Interface mutations in a nanobody designed against a putative phage protein

The target is a putative phage protein from Lauvirus lau218.

Target sequence: MTKTILKSNVVSFLENQKNNFTLNFFKKNGERRSIFANFNTPYLSIGSLANPHIIVNSIIDDGIRSVNVNTIDTFSIGNTAYRVI

Starting nanobody (VHH) binder, numbered sequentially along the chain: QVQLQESGGGLVQPGGSLRLSCAASGSIFSINIMGWYRQTPGNQRELVATILSLGSTKYADSLKGRFTISRENAENTVYLQMNSLKPEDTAIYYCKYEEITDEPKPPVYWGQGTQVTVSS

Structure prediction before any mutation:
């Protein structure tokens, strides 16, 4: 179950999720990271249109984290994987 | 590096009020959490209140309603308004600054603490 999603739609799609999701992205230092997270936080996405960030509750880190949306290459929700194009 | 400077502590009578300040300086990341923790001798630091740079707050359940956290983002300064103070509020109050990053363990900075004493 793999779908594609436009980069421009990622934030709105994830913000509407009530479930946990896995994000696969690149950190600022260039290393790839995977986190298991959700939007159970009072914080919405922030950042500029050119370099948007989202704030998520990271279950594996037991805390909130900021992710640059432009670095997300895949994510998954339940049994459905998404490739960002 | 981030430096934290607390102020506003002191001696106050029961039922009184104090306002603590913590100013952060240095290489401030725009997405951060600042807050206050307190510690009595022989005990671990306990949460008092936190505030995200976007304004959302969290309080220890037992202190909600008496203490109010706020921040001035232009100066990277957080404030703790403490009302209706009780002798059990006597402690060293520490400011904490934490960046919200993409790392597993982002750096954490603590102030040196400011003493609050509630006594007649």
């Amino acid at each position: 179950m793999t779908k594609t999603i436009l980069k421009s739609n990622v934030v709105s799609f994830l913000e509407n999720q009530k479930n946990n999701f896995t994000l696969n992205f690149f950190k600022k230092n260039g290393e790839r990271r995977s986190i298991f997270a959700n939007f159970n936080t009072p914080y919405l996405s922030i950042g500029s249109l050119a370099n948007p960030h989202i704030i998520v509750n990271s279950i594996i880190d037991d805390g909130i984290r900021s992710v640059n949306v432009n670095t997300i290459d895949t994510f998954s929700i339940g049994n459905t994987a998404y490739r960002v194009i | 590096q981030v430096q934290l400077q607390e102020s506003g502590g002191g001696l106050v009578q029961p039922g009184g009020s104090l306002r603590l300040s913590c100013a952060a300086s240095g290489s401030i990341f725009s997405i951060n959490i600042m807050g206050w923790y307190r510690q009595t001798p022989g005990n671990q630091r306990e949460l008092v209140a936190t505030i995200l740079s976007l304004g959302s707050t969290k309080y220890a359940d037992s202190l909600k309603g008496r203490f109010t956290i706020s921040r001035e983002n232009a100066e990277n300064t957080v404030y703790l308004q403490m009302n209706s103070l009780k002798p059990e509020d006597t402690a060293i109050y520490y400011c904490k600054y934490e960046e919200i990053t993409d790392e597993p363990k982002p750096p954490v900075y603590w102030g040196q603490g400011t003493q609050v004493t509630v006594s007649s």

All structures and effects on binding described here are computed, not measured.

The first variant carries the binder mutations I31→G/T101→I/P104→L. In the starting design, I31 in CDR1 rests against target I46. In CDR3, T101 forms a backbone-to-backbone hydrogen bond with target S66, while P104 lies against target R33 and bonds through its backbone to target R65. Predicted binding is greatly reduced. No reliable pose emerges, so the cause is uncertain, although the loss of a hydrophobic side chain and a loop-stiffening proline could contribute.

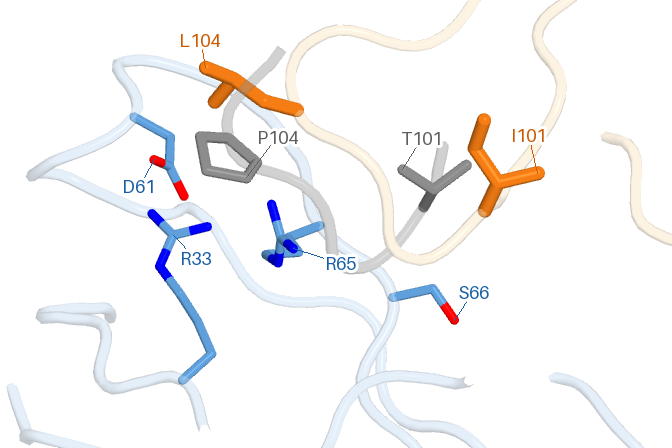
Binder mutations P104→L/T101→I are shown near target R33, R65 and S66, with old side chains in gray, new ones in orange and target residues in blue. The close-ups each come from a single predicted structure, whose polar contacts are dashed; the text follows the consensus of the predictions, so the two can differ.

The variant S56→I/I100→T/T101→L alters a CDR2 serine that touches target Y43, an isoleucine that sits against target I64, R65 and S66, and the threonine paired with target S66. It ranks far worse than the starting design and cannot be placed with confidence. The smaller, more polar threonine may fill the site of binder I100 poorly, but its effect is not separable from the others.

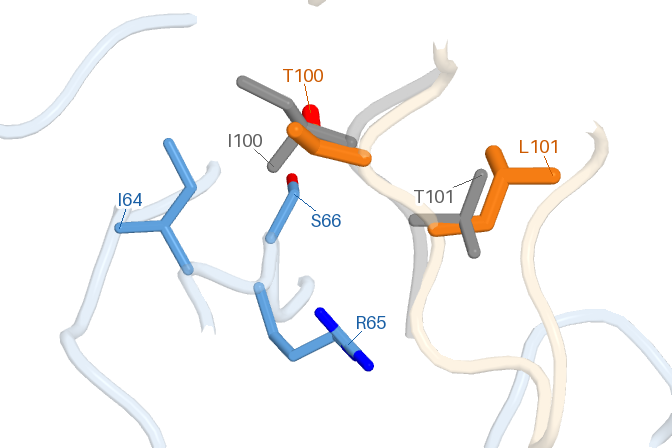
Binder mutations I100→T/T101→L are overlaid on the earlier design's pose beside target I64, R65 and S66.

In I100→A/T101→E/P104→R, all three mutations fall in CDR3, at residues that together contact target R33 and the strand from I64 to S66. The combination is predicted to destabilize the complex strongly, and its binding geometry is unresolved. Alanine removes most of a hydrophobic side chain, and an arginine at binder position 104 might be repelled by target R33 and R65.

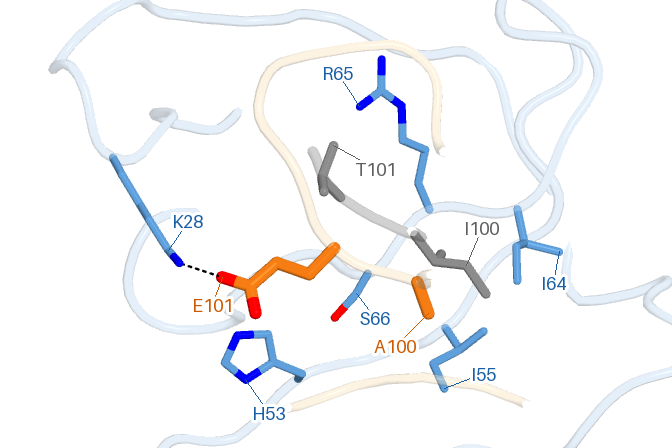
Binder mutations I100→A/T101→E appear with target I55, I64, R65 and S66.

The pair L52→V/P106→R changes a CDR2 leucine lying against target Y43 and a CDR3 proline lying against target R65. Predicted binding is reduced relative to the starting design. V52 still touches target Y43, whereas R106 now meets target I64. Binder I31 and I100 gain contacts, but D102 loses its packing with target F25 and its backbone bond to target R33, and E103 loses its backbone bond to target R65. These shifts suggest that the proline helps hold CDR3 in place, though the valine may share responsibility.

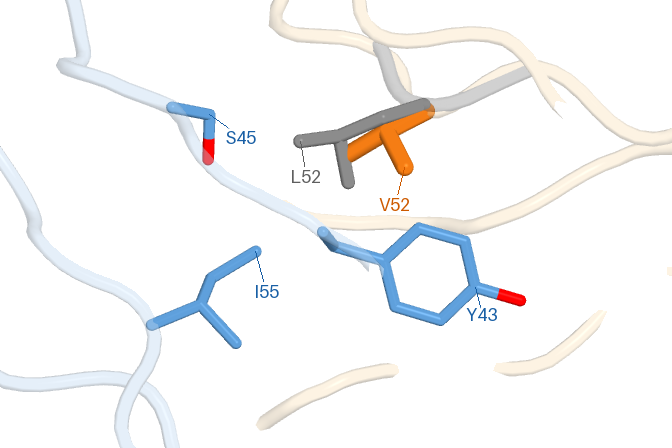
Binder mutation L52→V is shown near target Y43, S45 and I55, with the old binder superimposed on the new pose.

The variant I31→R/D102→Y replaces the isoleucine next to target I46 and a central CDR3 aspartate. D102 lies against target F25 and K27, hydrogen bonds to the backbone of target K28, and uses its own backbone to bond with target R33 and S66. This variant ranks far worse, with no dependable pose. Tyrosine may be a poor substitute for a small acid in these basic surroundings, and arginine brings charge to a hydrophobic contact.

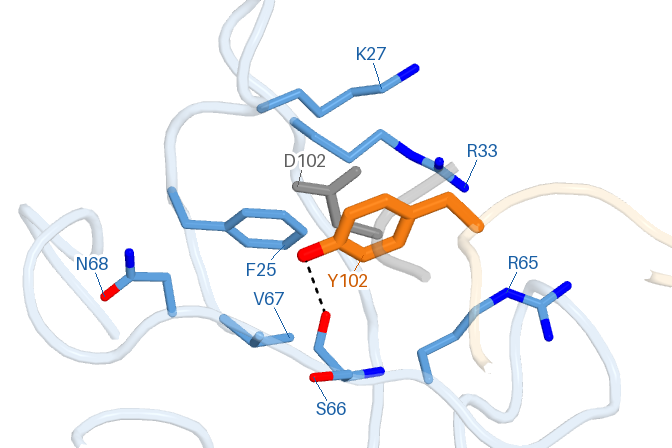
Binder mutation D102→Y is drawn among target F25, K27, R33 and S66.

With L52→V/I100→E, the affected residues are the leucine at target Y43 and the isoleucine at target I64, R65 and S66. A large destabilization of the complex is predicted, and the new contacts cannot be assigned. Although target R65 is positively charged, the site beside it probably suits a hydrophobic side chain better than a carboxylate.

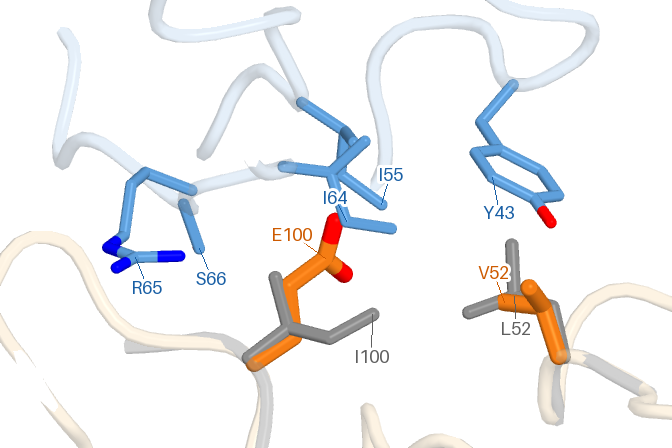
Binder mutations I100→E/L52→V are superimposed on the earlier design's pose near target Y43, I64, R65 and S66.

The variant L52→W/I100→L changes the same two contacts, with target Y43 and the target I64 to S66 strand, while keeping both residues hydrophobic. Predicted binding falls sharply, and the binder has no well-defined placement. Hydrophobicity alone appears insufficient: tryptophan may be too bulky, or leucine may branch at the wrong point to replace isoleucine.

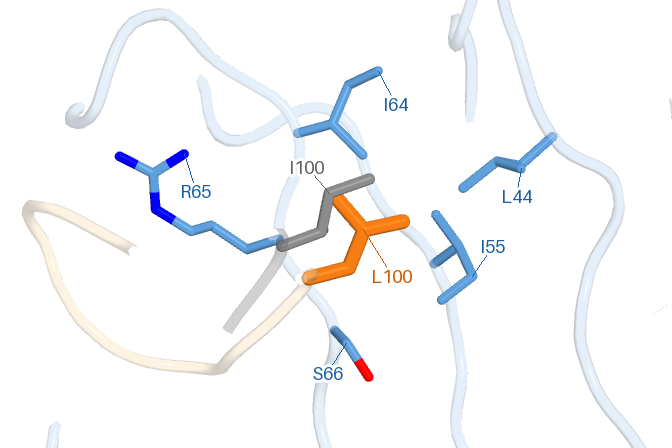
Binder mutation I100→L is shown with target L44, I55, I64, R65 and S66.

In D102→Q/P104→Y, a neutral amide replaces the acid bonded to the target K28 backbone, and an aromatic residue replaces the proline beside target R33. The variant ranks far below the starting design. Without a trustworthy pose, lost negative charge and a looser CDR3 are both only possible explanations.

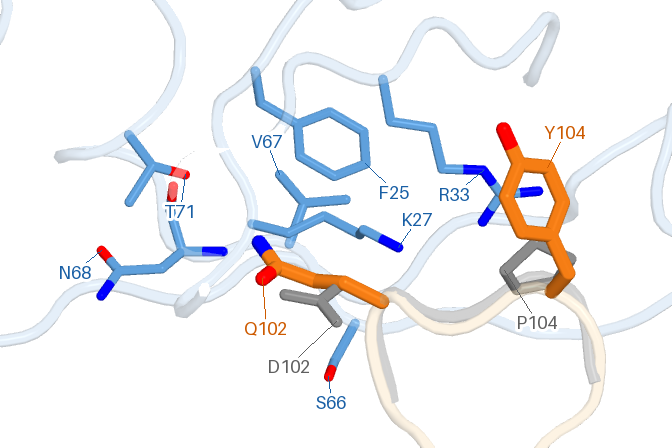
Binder mutations D102→Q/P104→Y appear beside target F25, K27, R33 and S66.

The variant L52→N/L54→Q/E103→H replaces the CDR2 leucines that touch target Y43 and I46, along with the CDR3 glutamate that forms a salt bridge with target K27. It is predicted to destabilize the complex greatly and yields no reliable arrangement. Polar amides probably cover these target side chains less well than leucines, and histidine cannot supply the negative charge for the salt bridge.

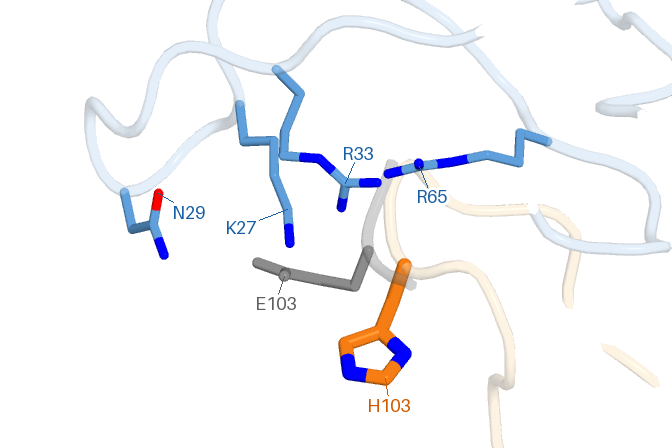
Binder mutation E103→H is shown near target K27, N29, R33 and R65.

The variant F29→A/I33→L/D102→E changes two CDR1 residues that have no consistent target contact and lengthens the acid next to target F25, K27 and K28. Predicted binding is improved, and all three mutations are carried forward in the best design so far. L33 now reaches target Y43, which also gains a hydrogen bond from binder T50. E102 retains the contacts of the aspartate, and A29 still makes no lasting contact. Fuller engagement of the tyrosine, through both packing and hydrogen bonding, is a plausible reason, but no single mutation can be credited.

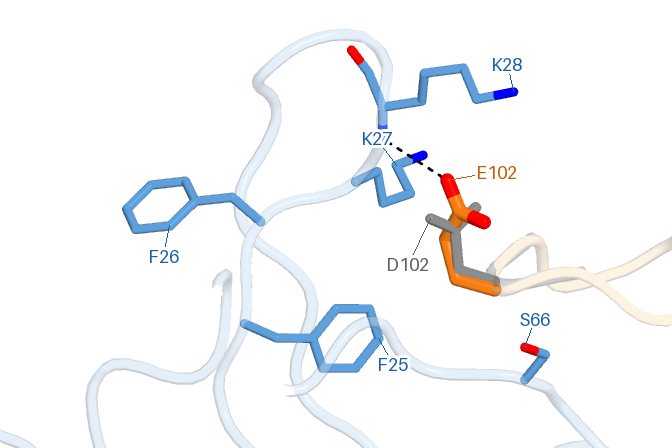
Binder mutation D102→E is drawn with target F25, K27, K28 and S66.

Applied to this new design, L33→A/E102→D trims the leucine at target Y43 and shortens the acid at target F25, K27 and K28. The result ranks far worse. A33 still touches target Y43, but D102 loses target F25, R33 and S66 and bonds to target R65 instead. Binder I100 exchanges target I64 and R65 for Y43 and I55. Because aspartate makes the missing contacts in the starting design, its length alone is an unlikely explanation, and the space opened by alanine may let CDR3 shift.

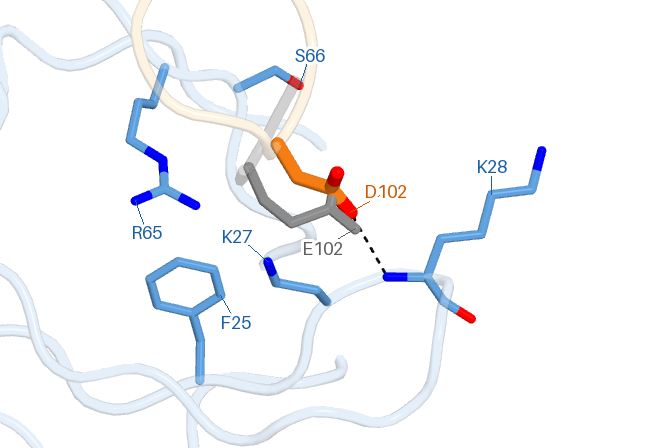
Binder mutation E102→D is shown among target F25, K27, K28, R65 and S66.

The pair S30→D/L54→F changes a CDR1 serine without a steady partner and the CDR2 leucine resting on target I46. It is predicted to stabilize the complex, and both mutations join the best design so far. F54 spans target I46 and L49, binder I31 gains contact with target L49 and S66, and the backbone of binder I100 bonds to target S66. The aromatic ring probably covers the hydrophobic patch more fully. D30 has no stable target contact, although an indirect contribution remains possible.

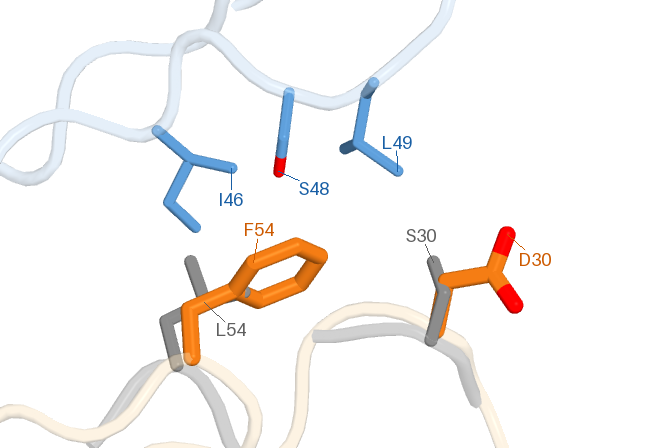
Binder mutations L54→F/S30→D appear with target I46, S48 and L49.

The variant T101→S/E103→D makes two conservative changes, at the threonine paired with the target S66 backbone and the glutamate that both lies along target K27 and forms a salt bridge with it. Predicted binding is much reduced against the best design so far. The backbone bonds and salt bridge survive, but D103 no longer packs against target K27, and binder I31 loses target S66. These modest differences do not fully explain so large an effect.

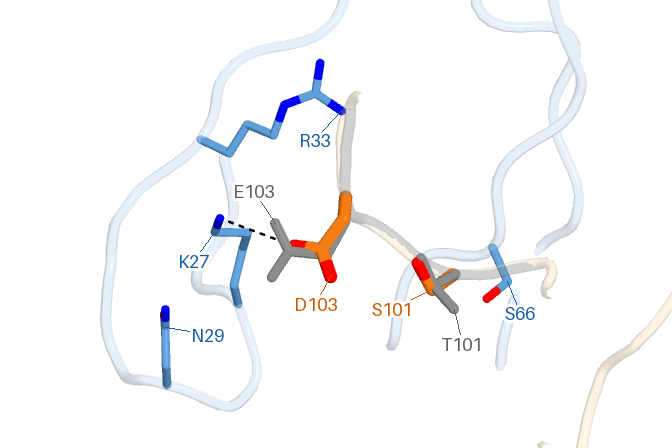
Binder mutations E103→D/T101→S are drawn near target K27, N29, R33 and S66.

In D30→S/P104→F, a residue with no regular contact reverts to serine, and phenylalanine replaces the proline at target R33 and R65. The complex is predicted to be strongly destabilized. F104 keeps both contacts, S30 grazes target L49, and binder E103 gains a backbone bond to target R33. The contacts do not account for the decline, which might reflect lost proline rigidity or lost negative charge.

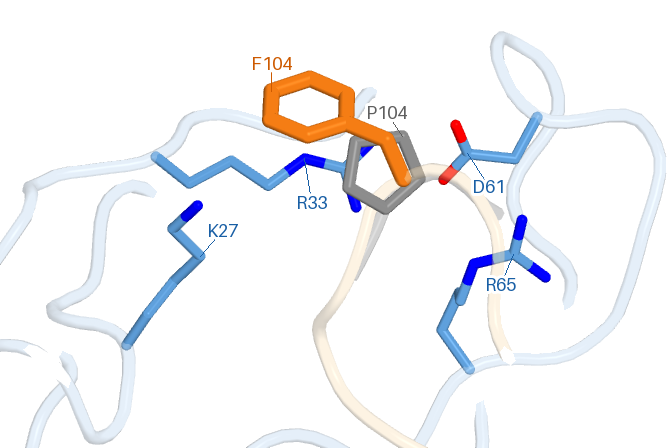
Binder mutation P104→F is shown beside target K27, R33, D61 and R65.

The variant E102→Y/P104→H/P106→W puts aromatic rings in place of the acid at target F25, K27 and K28 and the prolines at target R33 and R65. It ranks far worse than the best design so far. Y102 makes broad contacts, including a hydrogen bond to target D61, but H104 and W106 have no steady partners. Backbone pairing with target S66 passes from binder T101 to I100, and binder E103 loses its salt bridge with target K27. The loop appears to slip out of register, at a cost that the tyrosine's contacts do not offset.

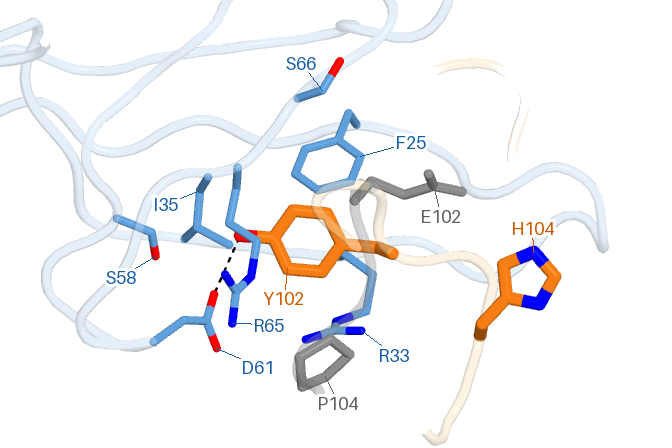
Binder mutations E102→Y/P104→H appear among target F25, R33, I35, D61 and R65.

The variant L33→A/K58→I/E102→D again shortens the leucine at target Y43 and the acid at target F25 and K27, and also replaces a CDR2 lysine lying against target P42 and Y43. Predicted binding drops steeply. A33 and I58 keep their partners, but D102 again loses target F25, R33 and S66, and binder T50 loses its hydrogen bond to target Y43. The recurring rearrangement suggests that the two shared mutations are unfavorable together, while the effect of I58 remains unclear.

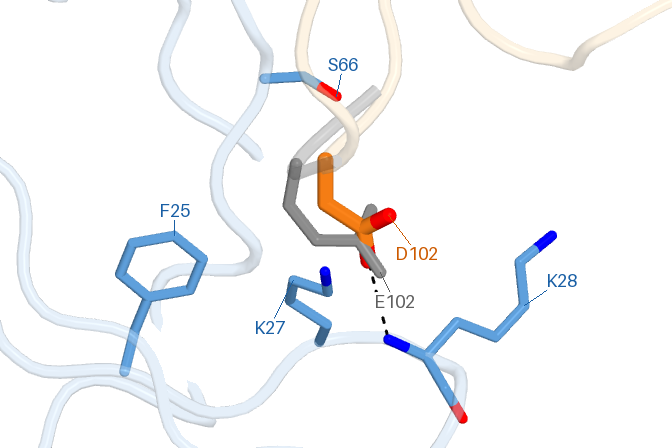
Binder mutation E102→D is drawn beside target F25, K27, K28 and S66.

With E102→V/P104→Q, the binder gives up the acid bonded to the target K28 backbone and the proline against target R33. These mutations are predicted to destabilize the complex substantially. V102 touches target F25, K27 and V67 but lacks the hydrogen bonds to target K28 and S66, while Q104 preserves the proline's contacts. Packing alone probably cannot replace those bonds, and added loop flexibility may contribute.

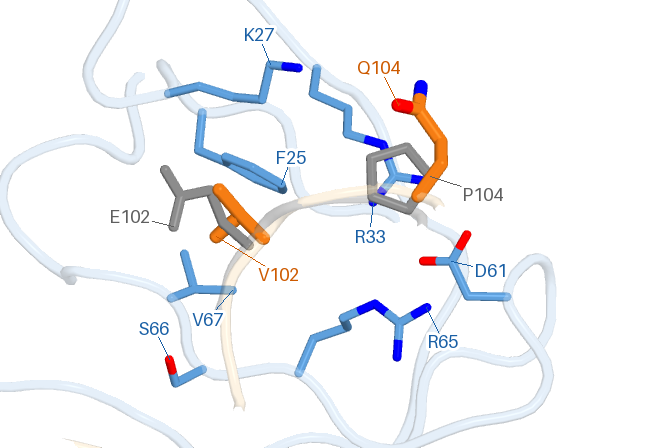
Binder mutations E102→V/P104→Q are shown with target F25, K27, R33, R65 and V67.

The variant T101→L/P104→G changes the threonine paired with target S66 and the proline contacting target R33 and R65. It ranks far below the best design so far. Both backbone bonds persist, but G104 no longer rests on target R33, which instead forms a salt bridge with binder E103. Binder I31 and F54 lose target L49, and binder S56 loses target Y43. A more flexible CDR3 may therefore disturb the seating of the other two loops.

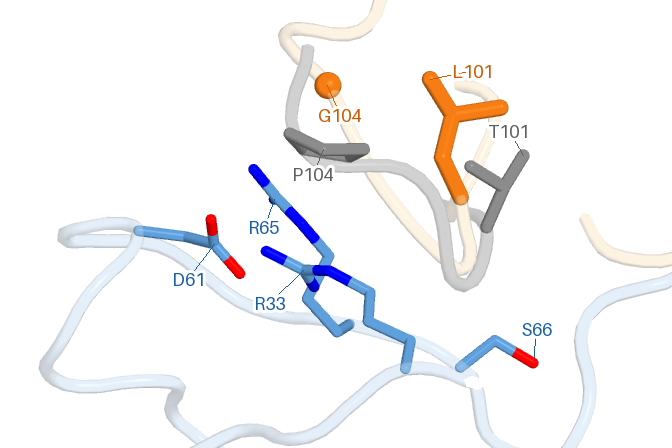
Binder mutations T101→L/P104→G appear near target R33, D61, R65 and S66.

The best design overall carries F29→A/S30→D/I33→L/L54→F/D102→E. It ranks far better than the starting design, and its interface is predicted with confidence.

Final binder sequence: QVQLQESGGGLVQPGGSLRLSCAASGSIADINLMGWYRQTPGNQRELVATILSFGSTKYADSLKGRFTISRENAENTVYLQMNSLKPEDTAIYYCKYEEITEEPKPPVYWGQGTQVTVSS

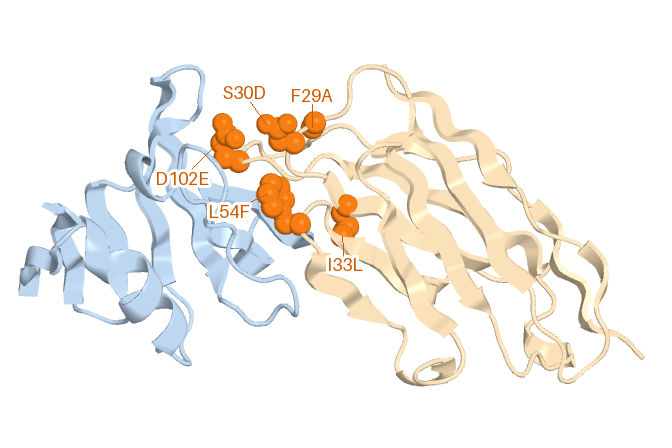
The whole final complex is shown with the target in pale blue, the binder in pale orange and side chains that differ from the start as orange spheres.

Against this target, the predictions favor a CDR3 that pairs its backbone with target S66 and presents acids to the basic region around target K27. The preferred binder residues are isoleucine at 100 against the target I64 to S66 strand, threonine at 101, an acid at 102 (glutamate in the best design) that reaches the target K28 backbone, and glutamate at 103 for both packing and a salt bridge with target K27. Prolines at binder positions 104 and 106 lie against target R33 and R65 and probably maintain the loop's shape.

In CDR1 and CDR2, the predictions favor hydrophobic coverage of target I46 and L49, supplied by binder I31 and the aromatic F54. They also favor surrounding target Y43 with binder L33, L52, S56 and K58, together with a hydrogen bond from binder T50. They disfavor combinations that replace binder I100 or either proline, remove the charge at 102 or 103, shorten 103, reduce 33 to alanine, or make 52 and 54 polar. Because every variant contains several mutations, these preferences at individual positions remain inferences.